Redesigning a nanobody against a Campylobacter YopX domain protein

The target was a YopX protein domain-containing protein from Campylobacter.

Target sequence: MKLKDFDFRIADKEKARDYIYHFDPKKFMEKMLIDTSLYETLELELWSGVCDKRGFRIYEGDIIECEAKITGLYKKVRGSVIFKDRCFYVLVNKDIYKLNTLLNIKLLGNIHEKKELLKD

Starting nanobody, numbered sequentially along the chain: QVQLVETGGGLVQAGGSLRLSCATSGFTYSIYLMGWYRQAPGKERELVASIDSEGFRLYADSVKGRFTISRDNAKNTISLEMNSLKPDDTAVYYCNINSYSNPEEENWGQGTQVTVSS

A model of the two together, with the target as the first chain:
Amino acid sequence: MKLKDFDFRIADKEKARDYIYHFDPKKFMEKMLIDTSLYETLELELWSGVCDKRGFRIYEGDIIECEAKITGLYKKVRGSVIFKDRCFYVLVNKDIYKLNTLLNIKLLGNIHEKKELLKD
Amino acid sequence: QVQLVETGGGLVQAGGSLRLSCATSGFTYSIYLMGWYRQAPGKERELVASIDSEGFRLYADSVKGRFTISRDNAKNTISLEMNSLKPDDTAVYYCNINSYSNPEEENWGQGTQVTVSS
Repeated sequence: MKLKDFDFRIADKEKARDYIYHFDPKKFMEKMLIDTSLYETLELELWSGVCDKRGFRIYEGDIIECEAKITGLYKKVRGSVIFKDRCFYVLVNKDIYKLNTLLNIKLLGNIHEKKELLKD
Repeated sequence: QVQLVETGGGLVQAGGSLRLSCATSGFTYSIYLMGWYRQAPGKERELVASIDSEGFRLYADSVKGRFTISRDNAKNTISLEMNSLKPDDTAVYYCNINSYSNPEEENWGQGTQVTVSS
């Protein structure tokens, strides 16, 4: 993987609101060397390599709406983005769908700020 | 209240250039994604270009190589430099902003008319 094709964000599971953003990784790593308590609360979330039609990058932990083929028909579904077995998927209840097979992806939020979106 | 003000539209001959500008204000959250859309009569609004907070740019295929989007986070402005304009670029151009936290919130300006004569 070339470095230019790698991207991620930092999630603070104790401060979900206003902390799920693209940190400057260099400034963030400098802060971690000073304040090691951040090792306990922050999680790395990978960019899937996919953008929605507006240009939002889709990361691990994002909640999306999309169209998946279910029982021969395209249906609008909502789920969270996961990384499993070296691939990105959308988890819809107990089912997973490969992210790169889905249509009309639209970012709705993320599991840290708007987890209630998944209770439909 | 979020406000978006587009300027820079007008009438130009084919092959000419225009620069659109959008001033943004009144938001209480960090703006992640900024973009330009356009709508020609009888057509749906389509994305022309977007730019995220990291400077990543996305362009519609029909404008690649001719249009350039830029943003100035200190001034809360975005611009669209349009070169080699074609009659098919004739439309009302709208700017738009989105936050990552509320990506479904729609914020549209009044639009600015761009007319490209042959």

Every structure and every change in binding described here was computed, and none was measured.

Round 1 tried P103N, and in a word, the prediction was worse. In the binder's CDR3, Pro103 had rested against target Phe56, Leu107, Leu108 and Gly109, while its backbone hydrogen-bonded to target Arg54. With asparagine, the complex could not be modelled reliably. A polar, more flexible residue probably suited this greasy patch less well. The starting design remained the incumbent, the best so far.

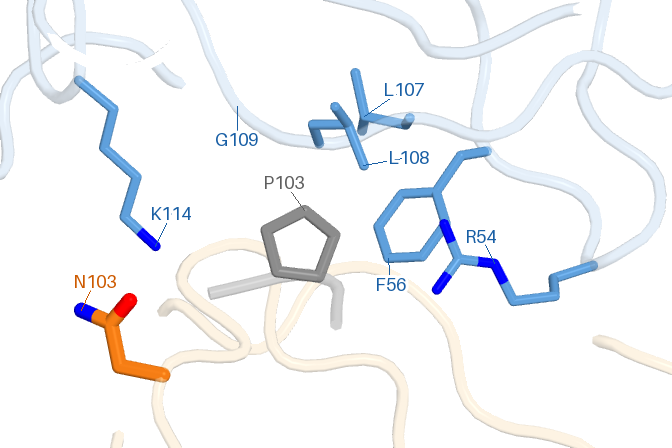
P103N is laid onto the earlier pose near target Arg54, Phe56 and Leu107, with the old side chain gray, the new one orange and target residues blue. These views use one predicted model apiece and draw its polar contacts as dashes; only those that persist from model to model count as bonds in the text.

Round 2 tried L33E, which made for a worse predicted binder. Leu33, in the binder's CDR1, had lain against target Arg54, Gly55 and Phe56, and the variant found no dependable placement. Despite the nearby arginine, burying a carboxylate against backbone and an aromatic ring probably cost too much. Leucine stayed.

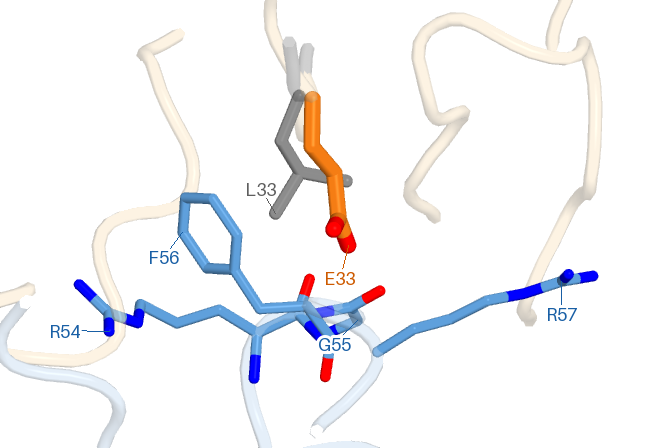
L33E is laid onto the earlier pose beside target Arg54, Gly55, Phe56 and Arg57.

In round 3, L58F/N98R/S99T/S101R weakened predicted binding. Binder Asn98 had contacted target Phe56, binder Ser101 had hydrogen-bonded to target Glu113, and the other two positions had only grazed the surface. The variant's orientation was too uncertain to interpret. Arginine at 98 may have crowded the interface, but no swap could be blamed alone, and all were dropped.

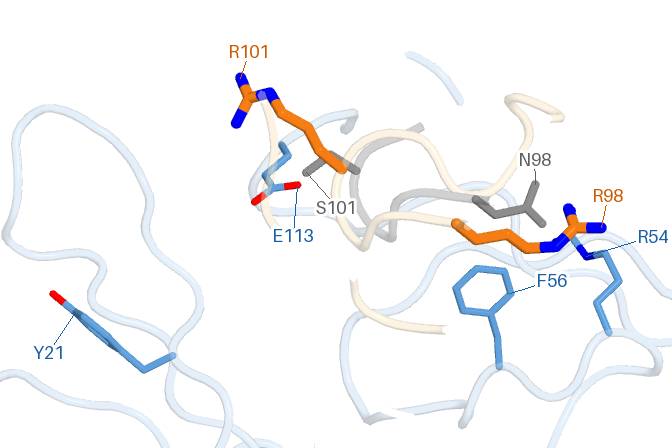
S101R and N98R are shown with target Tyr21, Arg54, Phe56 and Glu113.

Round 4 tried Y32F/S50E/L58I/E104V, and the computed verdict was worse, with no trustworthy complex. In the incumbent, Tyr32 leaned on target His22 and Phe56, Ser50 hydrogen-bonded to the backbone of target Arg54, and Glu104 formed a salt bridge with target Lys106. Valine cannot make that bridge, and glutamate cannot donate a hydrogen bond as serine does. Either might have mattered, and the set was discarded.

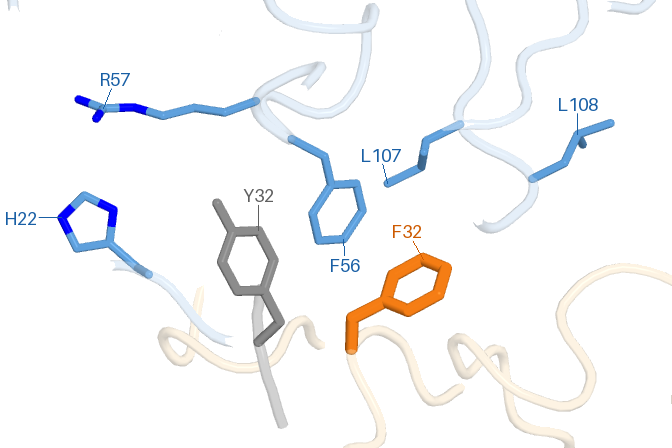
Y32F is shown with target His22, Phe56 and Arg57.

In round 5, S101K made for a binder predicted to be about as good as the incumbent. Serine's hydrogen bond to target Glu113 gave way to lysine lying against that residue, with a backbone hydrogen bond to target Lys114. Binder Tyr32 also lost contact with target His22. Opposite charges produced no salt bridge here, and the trades apparently cancelled. Serine was retained.

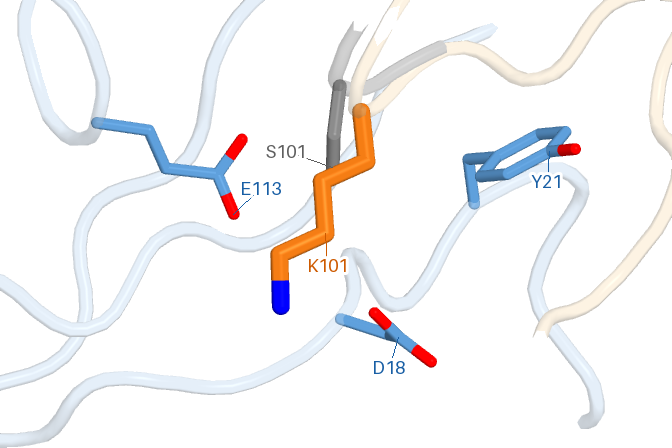
S101K is shown with target Asp18, Tyr21 and Glu113.

Round 6 tried L58I, which left predicted binding essentially unchanged. Leu58, in the binder's CDR2, had skimmed target Lys53, Arg54 and Gly55, whereas isoleucine settled against target Cys51. This peripheral position seemed to accept either hydrophobic shape, suggesting that the trouble in round 4 lay with the other swaps. The incumbent stood.

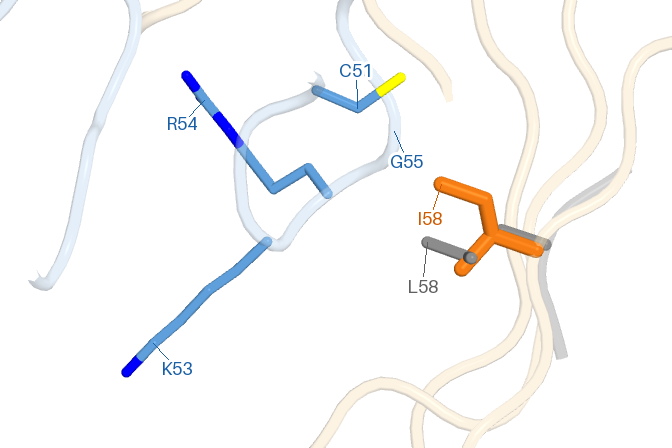
L58I is shown with target Cys51, Lys53, Arg54 and Gly55.

Round 7 tried Y32K/Y100D/S101E/E104R, and the one-word prediction was worse. Binder Tyr100 had nestled against target Phe56, Tyr59, Asp62 and Leu107, hydrogen-bonding to Arg9, Asp62 and the backbone of Arg57. The variant gave no credible arrangement and was dropped. It removed aromatic rings and put like charges where the binder had met target Asp62, Glu113 and Lys106, so several causes were plausible.

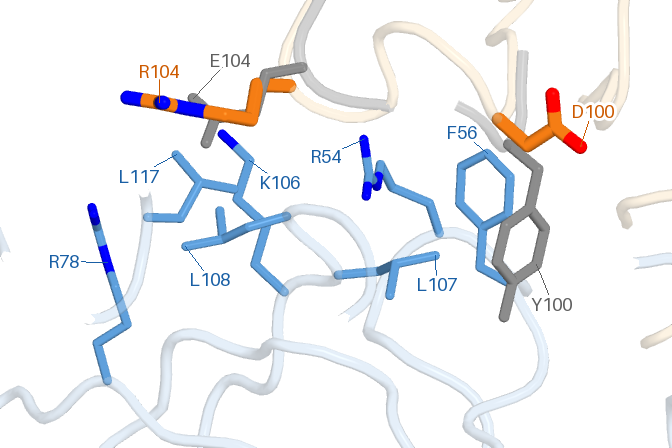
Y100D and E104R are shown with target Phe56, Lys106, Leu107 and Leu108.

In round 8, P103W made for a poorer binder in the prediction, and its position on the target could not be established. Tryptophan offered ample nonpolar surface for target Phe56, Leu107 and Leu108, yet like asparagine it fell short of proline. The site probably needed proline's compact shape or its restraint on the loop, so Pro103 stayed.

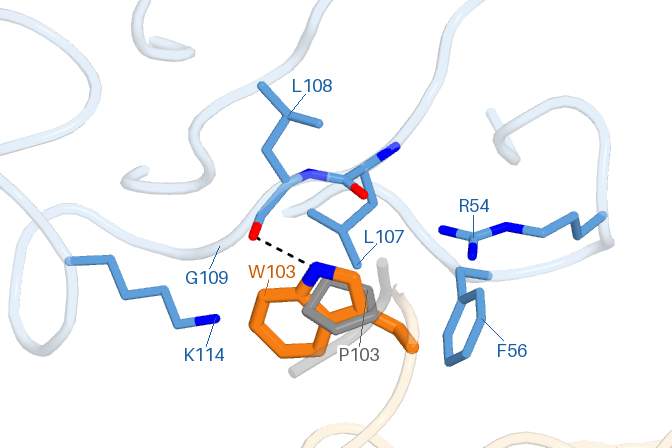
P103W is shown with target Phe56, Leu107, Leu108 and Gly109.

In round 9, L58A/N98P/S99Y/S101D weakened modelled binding and left no reliable complex to inspect. Proline could have distorted CDR3 where binder Asn98 had met target Phe56, tyrosine added bulk next door, and aspartate at 101 might have repelled target Glu113. These possibilities could not be separated, and nothing was carried forward.

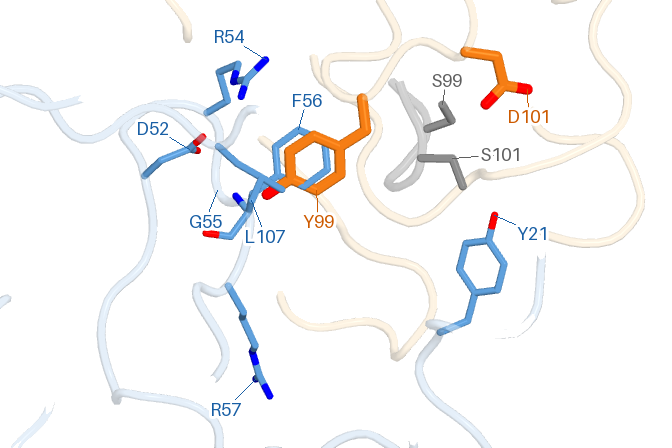
S99Y and S101D are laid onto the earlier pose near target Tyr21, Arg54 and Phe56.

Round 10 tried S53T/S99D/P103E/E104D, and the forecast, in a word, was worse. Binder Ser53 and Ser99 had only brushed target His22 and Phe56, respectively. With the variant's placement unresolved, the earlier rounds made the loss of Pro103 the leading suspect, although shortening Glu104 could also have strained its bridge to target Lys106. The starting design remained the incumbent.

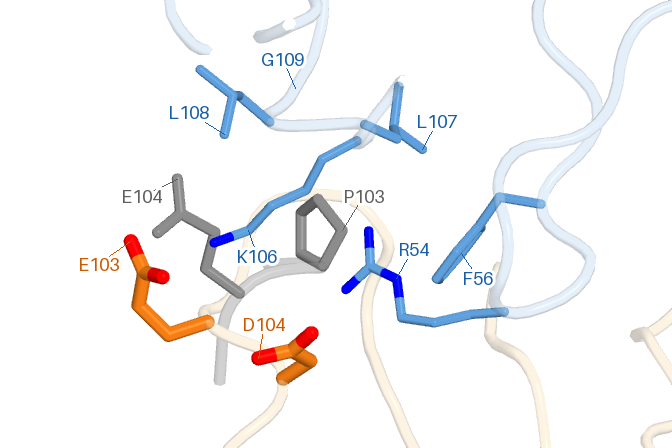
P103E and E104D are laid onto the earlier pose beside target Phe56, Lys106, Leu107 and Leu108.

In round 11, E54P made for a better predicted binder. Glu54, in the binder's CDR2, had hardly reached target His22, whereas proline sat against it. Binder Ile31 gained contact with target Ile20 and Tyr21. In exchange, binder Tyr32 left target His22 and Phe56, and binder Asp52 lost its salt bridge to target Arg57. A stiffer turn and closer packing may have outweighed those losses. This variant became the incumbent.

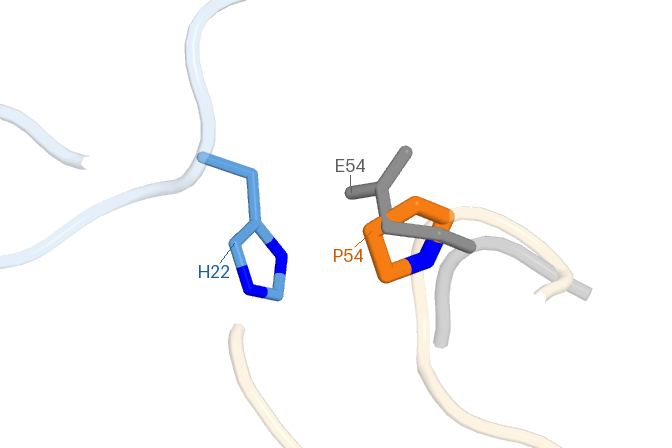
E54P is shown beside target His22.

In round 12, S30E/I31R/P54D/S101R left computed binding about where it was. Binder Asp54 hydrogen-bonded to the backbone of target His22, both it and binder Asp52 formed salt bridges with target Arg57, and binder Arg101 paired with target Glu113. However, binder Arg31 kept only target Tyr21 from isoleucine's contacts and brought positive charge close to Arg57. Position 30 stayed off the interface. Repulsion and the cost of shedding water may have offset the new bridges, and the incumbent held.

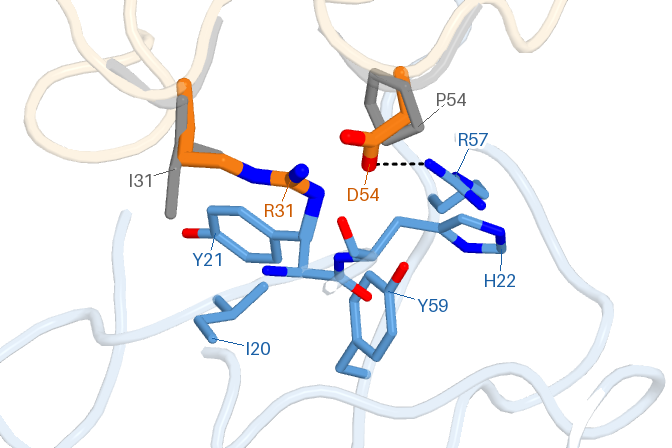
I31R and P54D are shown with target Ile20, Tyr21, His22 and Arg57.

Round 13 tried Y100G, and the prediction came out worse. In the incumbent, Tyr100 lay against target Phe56, Tyr59 and Leu107 and hydrogen-bonded to the backbone of Arg57. Glycine kept only a glancing contact with Phe56. This isolated swap suggested that the large aromatic side chain was an anchor, and it was kept.

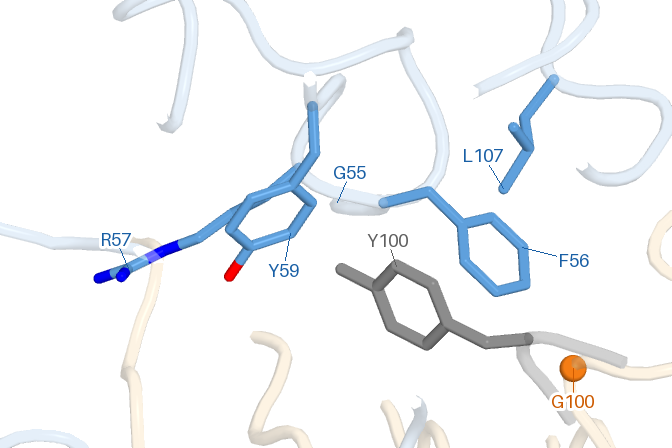
Y100G is shown with target Phe56, Arg57, Tyr59 and Leu107.

In round 14, S30T/D52E/N98G/S99D made for a stronger predicted binder. Where binder Asp52 had scarcely reached target Arg57, the longer glutamate lay along it and formed a salt bridge. Binder Gly98 gave up asparagine's packing on target Phe56, Asp99 only grazed that ring, and Thr30 made no lasting contact.

Target Arg54 also changed partners. It lost its contacts with binder Leu33 and Ser50, while framework Tyr37 came against it and hydrogen-bonded to its backbone. Binder Leu58 reached target Cys51. Extra reach at 52 and extra room at 98 were plausible explanations, but neither was isolated. All four swaps entered the new incumbent.

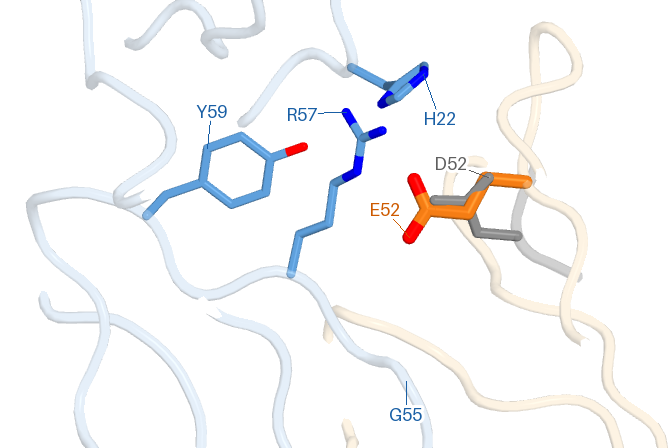
D52E is shown with target His22, Gly55, Arg57 and Tyr59.

In round 15, D99W greatly weakened predicted binding. Tryptophan made no more contact with target Phe56 than aspartate had. Meanwhile, binder Tyr37 lost its hold on target Arg54, and binder Ile31 slipped off target Ile20. The bulky ring may have disturbed the seating of CDR3, since the local contact did not explain so large a drop. Asp99 stayed.

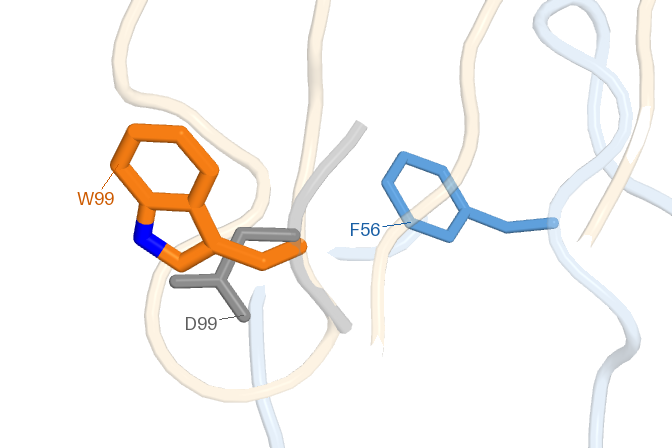
D99W is shown beside target Phe56.

Round 16 tried G98D, and the prediction, in two words, was far worse. Unlike glycine, aspartate pressed against target Phe56, and the binder shifted on the target. Binder Leu33 regained target Arg54, and binder Tyr100 found hydrogen bonds to target Asp62 and Asn110. However, binder Tyr37 lost Arg54, and binder Glu52 no longer lay along target Arg57. The incumbent's arrangement probably depended on the room or flexibility that glycine provided, though aspartate's charge may also have hurt. Gly98 was retained.

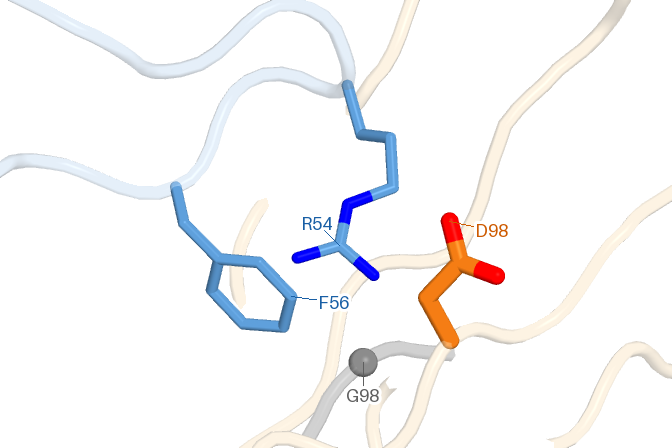
G98D is shown with target Arg54 and Phe56.

In round 17, I31N made for a better binder in the prediction. Isoleucine had touched target Ile20, Tyr21 and His22, while asparagine kept only Tyr21. Elsewhere, binder Tyr100 gained contact with Tyr21, and the backbone of binder Ile97 hydrogen-bonded to target Arg54. The less hydrophobic CDR1 residue may have let CDR3 settle more closely, though the local contacts alone did not account for the gain. The swap was kept.

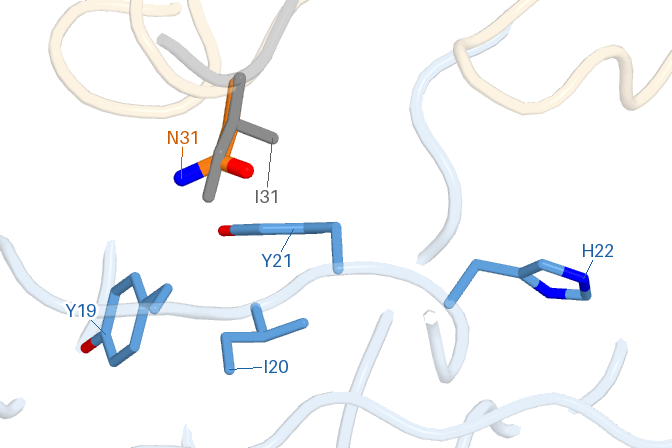
I31N is shown with target Tyr19, Ile20, Tyr21 and His22.

The best design overall carried S30T/I31N/D52E/E54P/N98G/S99D. Its predicted binding was far better than that of the starting nanobody, although the modelled interface was only moderately certain.

Final sequence: QVQLVETGGGLVQAGGSLRLSCATSGFTYTNYLMGWYRQAPGKERELVASIESPGFRLYADSVKGRFTISRDNAKNTISLEMNSLKPDDTAVYYCNIGDYSNPEEENWGQGTQVTVSS

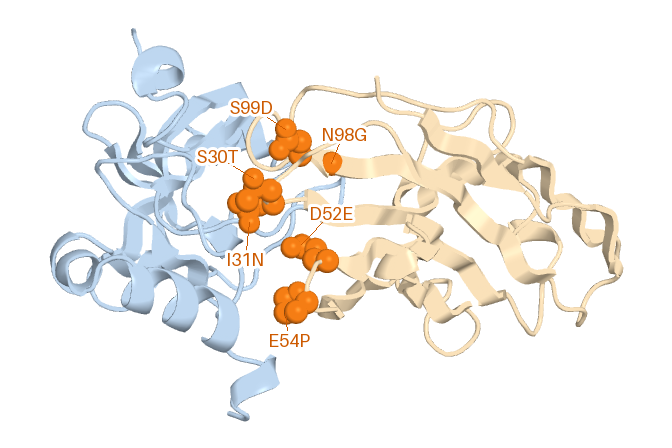
The final complex is shown with the target pale blue, the binder pale orange and the side chains that differ from the start as orange spheres.

The predictions favored a binder that enclosed the target's loop from Arg54 to Arg57. Target Phe56 was covered by hydrophobic Leu33, aromatic Tyr100 and compact Pro103, and every tested replacement at these binder positions did worse. Target Arg54 was held by the binder's framework Tyr37 and Leu47, with hydrogen bonds from Tyr37, Asn96 and the CDR3 backbone.

Around this core, the favored design paired acidic Glu52 and Glu104 with target Arg57 and Lys106, and polar Ser101 and Asn102 with target Glu113 and Lys114, though most of these pairings were never tested singly. The predictions preferred asparagine to isoleucine at binder position 31, proline to glutamate at 54, and glycine to aspartate at 98, while 58 and 101 tolerated some variation. They argued against charge at 33, tryptophan-sized bulk at 99 or 103, stripping the ring from 100, and adding local contacts at the expense of the fit around target Arg54.